# Refining a minibinder against a DUF4440 protein

The target is a DUF4440 domain-containing protein from Alphaproteobacteria. Its binding site spans strands, loops and part of a helix, mixing histidines, serines and arginines with hydrophobic and acidic patches.

Target sequence: MERVDPASPLGRELLAFEEARKAALIAADIEMLDRILADDLQHIHSSGQLHGKADFIAHVQRMGGFLSIERGEILLHSDGQTALIVGPTINRVRRIETGEIATLEGMGTVVAIRGPAGWQVLLSQITLARRAS

Starting minibinder, 86 residues: SRKELREKLLDAMAIFYDEEDELAELLFELLNTLDEIREETDGKRKKELIAKAKAIIAKMKKVAARIEELAAEIERLQAQIRRAAQ

In silico complex, binder last:
Amino acid sequence: MERVDPASPLGRELLAFEEARKAALIAADIEMLDRILADDLQHIHSSGQLHGKADFIAHVQRMGGFLSIERGEILLHSDGQTALIVGPTINRVRRIETGEIATLEGMGTVVAIRGPAGWQVLLSQITLARRAS
Amino acid sequence: SRKELREKLLDAMAIFYDEEDELAELLFELLNTLDEIREETDGKRKKELIAKAKAIIAKMKKVAARIEELAAEIERLQAQIRRAAQ
Repeated sequence: MERVDPASPLGRELLAFEEARKAALIAADIEMLDRILADDLQHIHSSGQLHGKADFIAHVQRMGGFLSIERGEILLHSDGQTALIVGPTINRVRRIETGEIATLEGMGTVVAIRGPAGWQVLLSQITLARRAS
Repeated sequence: SRKELREKLLDAMAIFYDEEDELAELLFELLNTLDEIREETDGKRKKELIAKAKAIIAKMKKVAARIEELAAEIERLQAQIRRAAQ
């Protein structure tokens, strides 16, 4: 597993994948999510709750997608078959029950695997940030 | 119907997960606000931060109460579904 230059061909491919992931989550694009999420997806919520692919897609659908996902500087590592896409994230979401807008800030981690049709998310999570000194 | 009960259960569970996420997020917002209070030297700004912390605590109490209500509702729905299967 080695650091990937974001300007390299692999780096551009991984950043394009991350842009597609963000777009699918914002649009609540269920068909795209079904393609880009691995069947054995593990999504870890900010609460520490774990969802598989079906439960996570249903959650995205019920909340109507993310309002926005803004990534800071992303660090890329890969061996060509697995990739780590790690960096700051600011996510805005709408609470399912109340409709209130919440902003989540932290470190976003995506572990991707290369499948026959392209990259897929194997693990995703946000680690909420303490605003450290 | 059993189908209606299952849909209600799925809805309640989705809200429960979302409320659990909100409580965790509010805790981190509170902790960050407490750090700001400890570091702030301006009295007016410190009072504003204390008021923010109190508002976060009040909201956490409301979210926790909703979680308890949802947990009870989920248990009731699960019991109703089990009885409908007999």

The binder's first helix makes most of the contacts. Its Asp21 hydrogen-bonds to target His45 and Ser47, while its Asp18 and Glu25 form salt bridges with target Arg95.

All structures and changes in binding described here are computed rather than measured. Each candidate makes replacements in the current lead, the best binder so far, and is compared with it.

## 1. Asp11Glu and Glu25Phe

With Asp11Glu and Glu25Phe, the binder is predicted to bind the target less readily. Glu11 keeps the salt bridge to target Arg62. Phe25 rests against target Thr103 and Leu104, but gives up glutamate's hydrogen bond to Ser46, salt bridge to Arg95 and contact with Leu128. Losing those polar partners is a plausible cause, though neither replacement is tested alone. The starting design remains the lead.

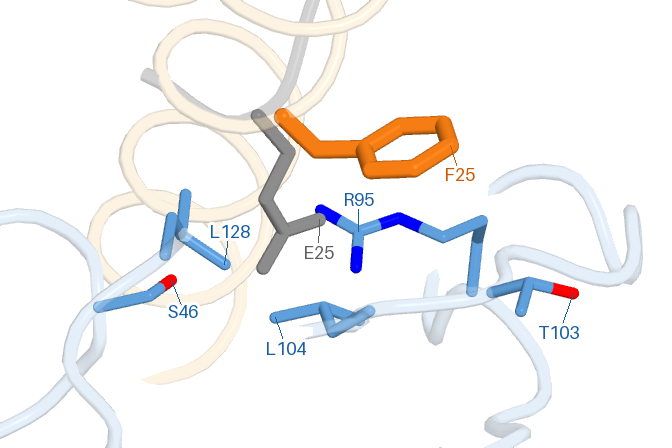
Glu25Phe near target Ser46, Arg95, Thr103, Leu104 and Leu128, with the old side chain in gray, the new one in orange and target residues in blue. The close-ups each come from a single predicted structure, whose polar contacts are dashed; a bond that most other predictions lack is treated as absent in the text.

## 2. Asp21Asn

Against the current lead, Asp21Asn sharply lowers predicted affinity. Asparagine is about the size of aspartate, but is neutral and trades a hydrogen-bond acceptor for a donor. In this design, that may unsettle the bonds to target His45 and Ser47. The candidate cannot be placed reliably on the target, so its contacts are unknown, and it is dropped.

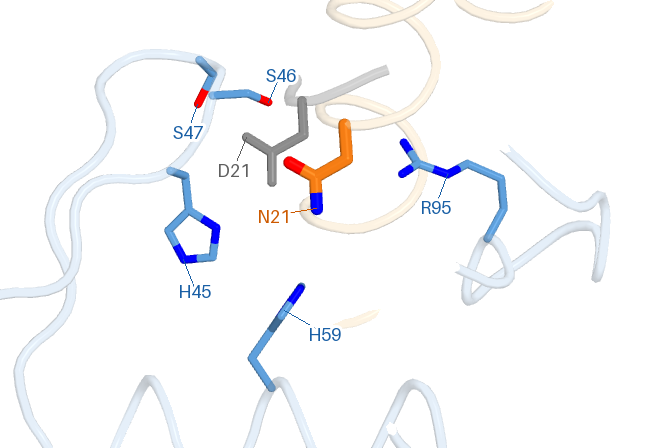
Asp21Asn laid onto the lead's pose, near target His45, Ser46 and Ser47.

## 3. Asp18Glu

Carrying Asp18Glu, the binder is expected to bind more weakly than the current lead. Glu18 still hydrogen-bonds to the backbone of target Ile96 and now touches target His59, but loses both the salt bridge and the backbone hydrogen bond with Arg95. Since the charge is unchanged, the extra methylene probably misplaces the carboxylate. Asp18 stays.

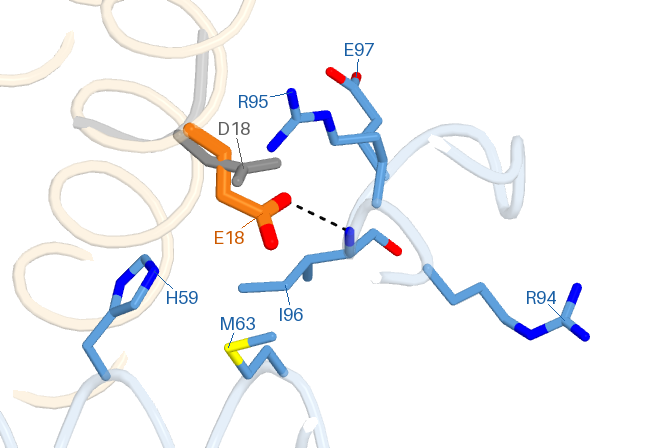
Asp18Glu beside target His59, Arg95, Ile96 and Glu97.

## 4. Asp21Thr

Asp21Thr is predicted to reduce affinity greatly relative to the current lead, and is set aside. No dependable bound arrangement emerges. Threonine is branched and its hydroxyl has a shorter reach, so it may be unable to span target His45 and Ser47 as aspartate does.

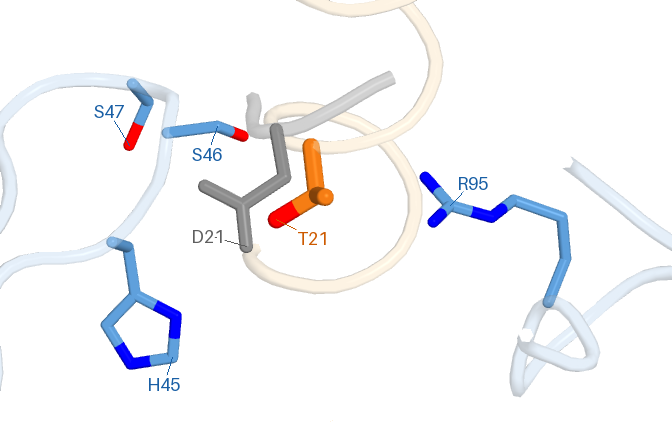
Asp21Thr laid onto the lead's pose, near target His45, Ser46, Ser47 and Arg95.

## 5. Tyr17Phe and Glu19Lys

The computed effect of Tyr17Phe with Glu19Lys is favorable. Phe17 lacks tyrosine's hydroxyl but keeps a ring against target Gln49 and His51, and a backbone hydrogen bond to Gln49 appears. Where Glu19 only grazes target Glu97, a like charge, Lys19 forms a salt bridge with it. The binder's Arg66 also pairs with Glu97.

Better charge matching and a better seated ring could both contribute. This candidate becomes the current lead.

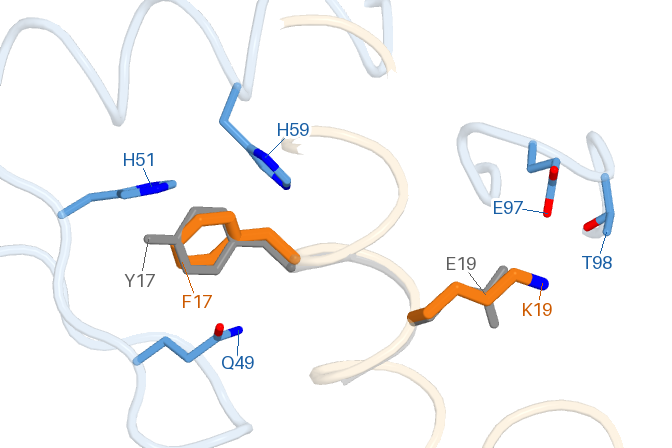
Tyr17Phe and Glu19Lys with target Gln49, His51 and Glu97.

## 6. Phe17Gln and Asp21Ser

Together, Phe17Gln and Asp21Ser impair modelled binding. Gln17 stays against target Gln49 and trades ring packing on His51 for a hydrogen bond. Ser21, probably too short, loses the hydrogen bonds to target His45 and Ser47, and the binder's Ala24 also loses contact with Ser47. Either replacement could be costly, and neither is kept.

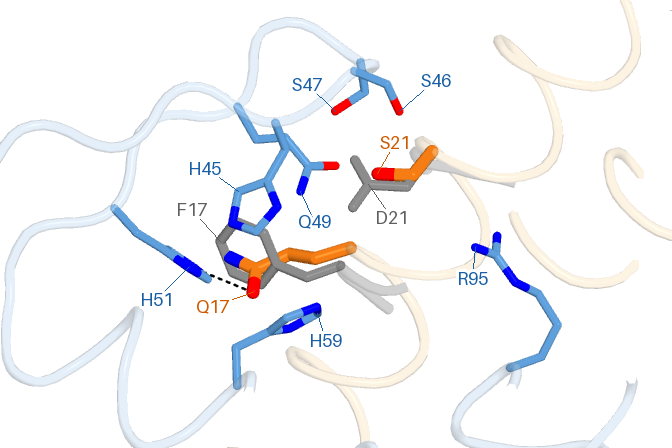
Phe17Gln and Asp21Ser among target His45, Ser47, Gln49 and His51.

## 7. Met13Glu

With Met13Glu, the binder is predicted to bind more readily. Neither side chain at this first-helix position keeps in contact with the target. Elsewhere, the binder's Asp21 gains a hydrogen bond to target Gln49 and loses one to the Ser47 backbone, while its Glu25 parts from target Leu128. These shifts do not clearly explain the gain. Glu13 joins the current lead.

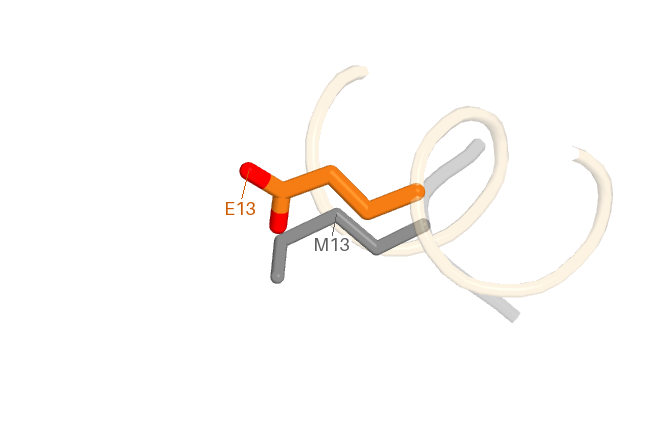
Met13Glu, with no target residue close enough to draw.

## 8. Arg6Lys and Leu26Lys

Taking the current lead as the baseline, Arg6Lys and Leu26Lys leave predicted affinity about level. Both lie in the first helix, without lasting target contacts before or after. The binder's Asp21 regains its bond to the backbone of target Ser47 while its Glu25 lets go of target Ser46, changes that may offset each other. The lead stands.

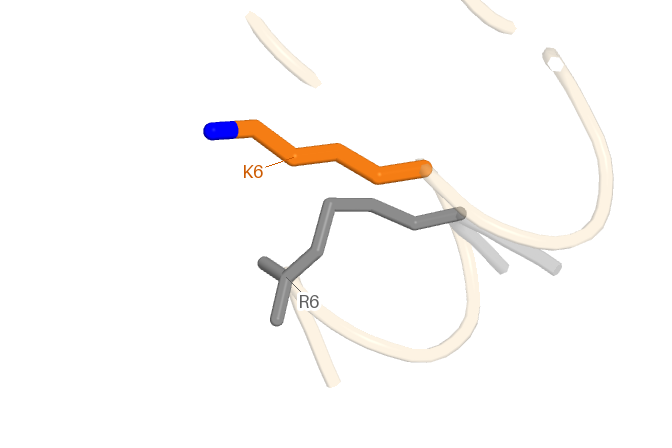
Arg6Lys, with no target residue near enough to show.

## 9. Phe17Asn and Asp18Glu

Carrying Phe17Asn and Asp18Glu, the candidate is expected to be a far weaker binder. The ring lying against target His45, Gln49 and His51 gives way to a small amide that hydrogen-bonds to Ser47 and Gln49. Glu18 again lacks the salt bridge to target Arg95.

The binder shifts, and its Asp21 loses target His45. The new hydrogen bonds apparently cannot make up for the disturbed fit, and both replacements are discarded.

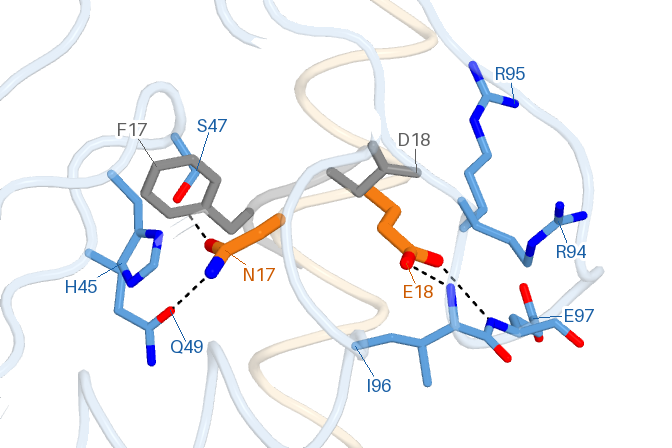
Phe17Asn and Asp18Glu near target His45, Ser47, Gln49 and Arg95, with the old binder laid onto the new pose.

## 10. Arg6Lys and Ala71Ser

Arg6Lys with Ala71Ser is predicted to roughly preserve affinity. Binder position 6, in the first helix, and position 71, in the second, have no persistent target partner with either side chain. That fits the neutral result, and the lead is unchanged.

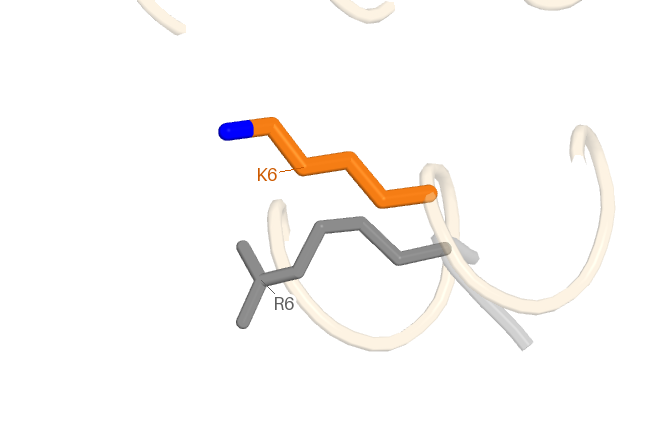
Arg6Lys, with no target residue within drawing distance.

## 11. Leu10Met and Glu20Thr

Leu10Met and Glu20Thr have essentially no computed effect on binding. Methionine, like leucine, only brushes target Arg62, and threonine leans on target Gln49 as glutamate does. The binder's Glu25 recovers contact with target Leu128, without evident benefit. Neither replacement is carried forward.

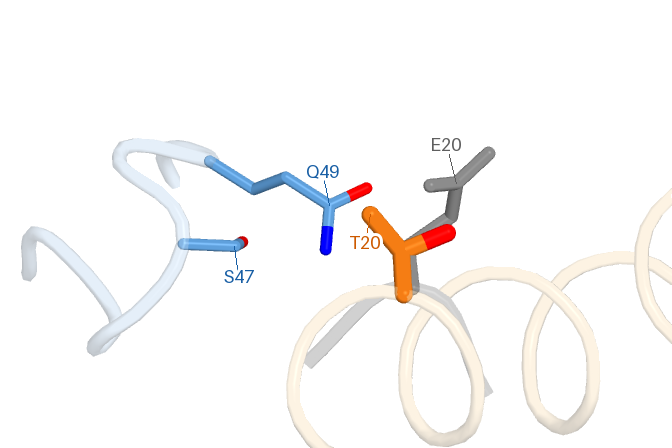
Glu20Thr beside target Ser47 and Gln49.

## 12. Asp11Glu and Leu31Ser

The pairing of Asp11Glu and Leu31Ser improves modelled binding. Binder position 11 loses its salt bridge to target Arg62, and position 31 its packing against target Arg130. The binder's Asn32 also releases target Arg131.

These losses do not explain the improvement, nor show which replacement is responsible, but they suggest that these outer contacts are dispensable. Both replacements enter the current lead.

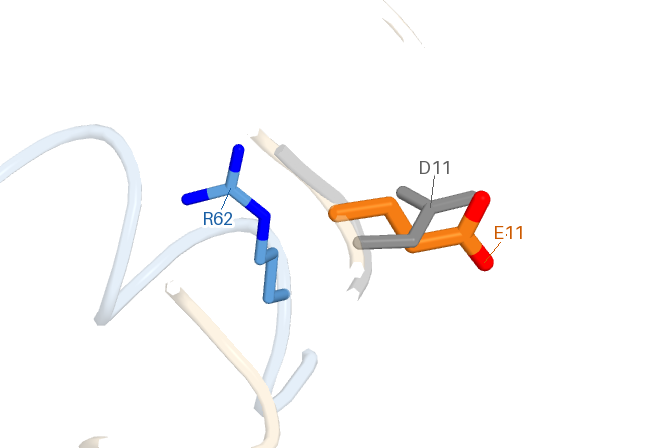
Asp11Glu with target Arg62.

## 13. Ile15Leu

With Ile15Leu, the binder is predicted to bind much as before. Isoleucine touches target Glu97, and leucine reaches Ile96 as well. The binder's Lys19 settles against Glu97, while its Asp18 loses packing against target Arg95. Moving the side chain's branch seems merely to redistribute contacts, so Ile15 stays.

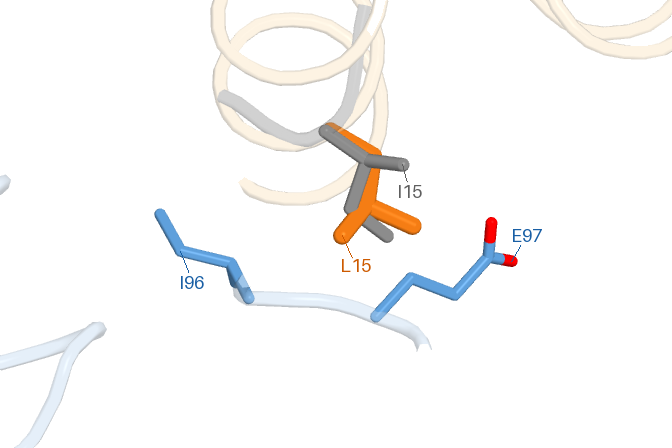
Ile15Leu beside target Ile96 and Glu97.

## 14. Ile15Leu and Phe17Asn

Relative to the current lead, Ile15Leu and Phe17Asn lower predicted affinity steeply. Leu15 again touches target Ile96 and Glu97. Asn17 leaves target Gln49 and His51 to bond with Ser47, the binder moves, and its Asp21 loses hydrogen bonds to target His45 and Ser47.

Because Ile15Leu alone is neutral, Phe17Asn is the likely cause. The ring may help hold the helix where Asp21 can reach its partners. The lead is retained.

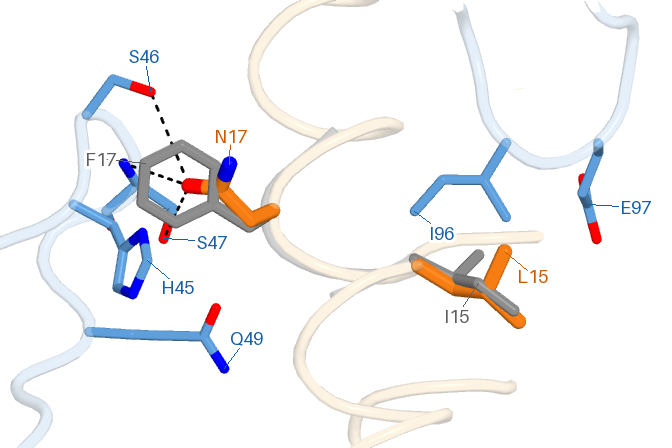
Phe17Asn and Ile15Leu near target His45, Ser47, Gln49, Ile96 and Glu97, with the old binder laid onto the new pose.

## 15. Asp21Thr and Lys59Arg

Carrying Asp21Thr and Lys59Arg, the binder is expected to bind far more weakly. In the binder's second helix, Arg59 keeps lysine's salt bridge to target Glu100. Thr21 retains a hydrogen bond to target Gln49 but loses those to His45 and Ser47. Together with candidate 4, this points to threonine as the problem. Neither replacement is adopted.

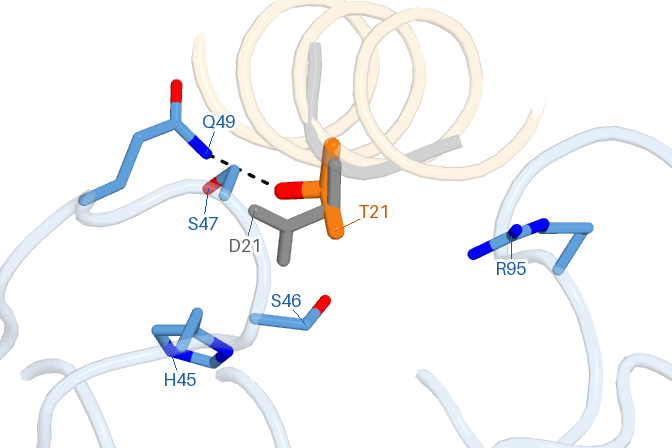
Asp21Thr among target His45, Ser46, Ser47 and Gln49.

## 16. Phe17Lys and Asp18Lys

Compared with the current lead, Phe17Lys and Asp18Lys are predicted to reduce affinity severely. The binder's placement is too uncertain to read contacts from. Removing the ring from target His45, Gln49 and His51, while putting a positive charge beside target Arg95, plausibly undoes two neighboring anchors. The candidate is dropped.

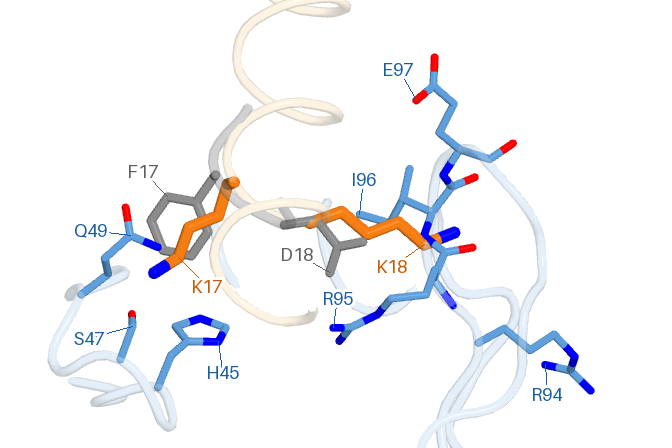
Phe17Lys and Asp18Lys laid onto the lead's pose, near target His45, Gln49, Arg95 and Ile96.

## 17. Asp21Asn and Phe28Tyr

The computed effect of Asp21Asn with Phe28Tyr is about neutral, so the lead stays. Asn21 keeps the hydrogen bonds to target His45, Ser47 and Gln49. Tyr28 remains against target Leu128 but loses Ala129. The binder's Glu11, Lys19 and Ser31 gain contacts with target Arg62, Glu97 and Arg130, respectively.

The contrast with candidate 2 suggests that position 21 can do without a charge if its hydrogen bonds survive. The replacements adopted since then, or Tyr28, may make that possible.

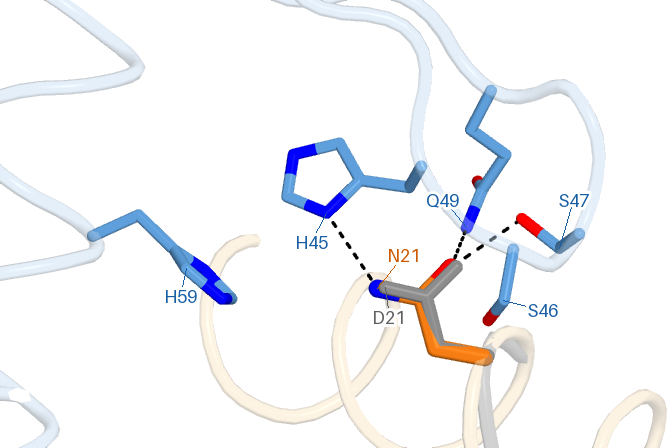
Asp21Asn with target His45, Ser47 and Gln49.

## 18. Leu10Asp

Leu10Asp hardly moves modelled binding. An acid might be expected to pair with target Arg62, but Asp10 only skims it, as leucine does. The binder's neighboring Glu11 forms that salt bridge instead, with no clear gain. Leu10 is kept.

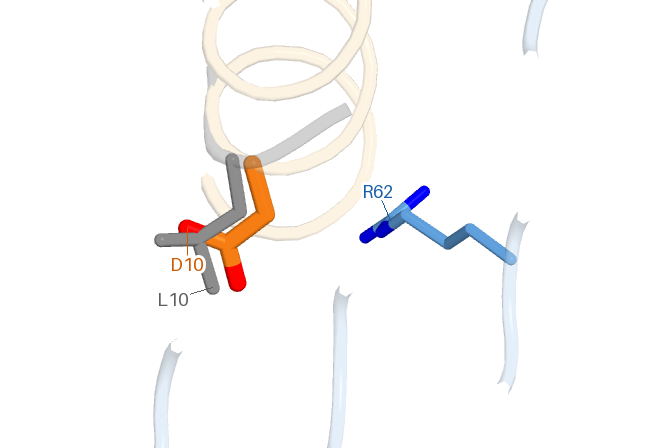
Leu10Asp near target Arg62.

## The resulting design

The best design overall is candidate 12, which carries Asp11Glu, Met13Glu, Tyr17Phe, Glu19Lys and Leu31Ser. It is predicted to bind far better than the starting design, and its interface is modelled with confidence.

Final sequence: SRKELREKLLEAEAIFFDKEDELAELLFELSNTLDEIREETDGKRKKELIAKAKAIIAKMKKVAARIEELAAEIERLQAQIRRAAQ

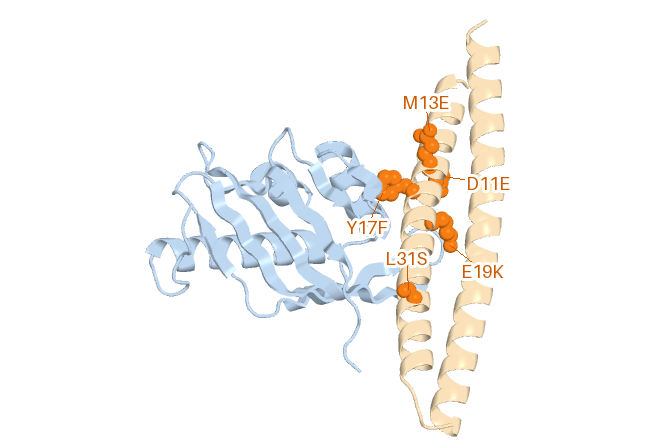
The final complex, with the target in pale blue, the binder in pale orange and side chains that differ from the start as orange spheres.

## What this target wants from a binder

The predictions favor a helix anchored at binder positions 17, 18 and 21. Position 17 suits an aromatic ring lying against target His45, Gln49 and His51. Position 18 suits aspartate, which engages both target Arg95 and the Ile96 backbone. Position 21 needs a compact group that hydrogen-bonds to target His45 and Ser47. Aspartate is the dependable choice there, with asparagine tolerated in only one of the two settings tried.

Around this center, the favored binder keeps Glu25 against target Ser46, Arg95 and Leu104, a branched hydrophobic residue at 15 beside target Glu97, and a ring at 28 against target Leu128. Charges are matched locally: binder Asp35 meets target Arg130, while binder Lys59 and Arg66 meet target Glu100 and Glu97. The binder's Lys19 reaches Glu97 only in some models.

The predictions argue against small polar residues at 17, glutamate at 18 and threonine at 21. Glutamine at 17, lysines at 17 and 18, serine at 21 and phenylalanine at 25 also fare poorly, though each is tested only within a pair. Positions away from the center are more forgiving, and can bring predicted gains that direct contacts do not explain.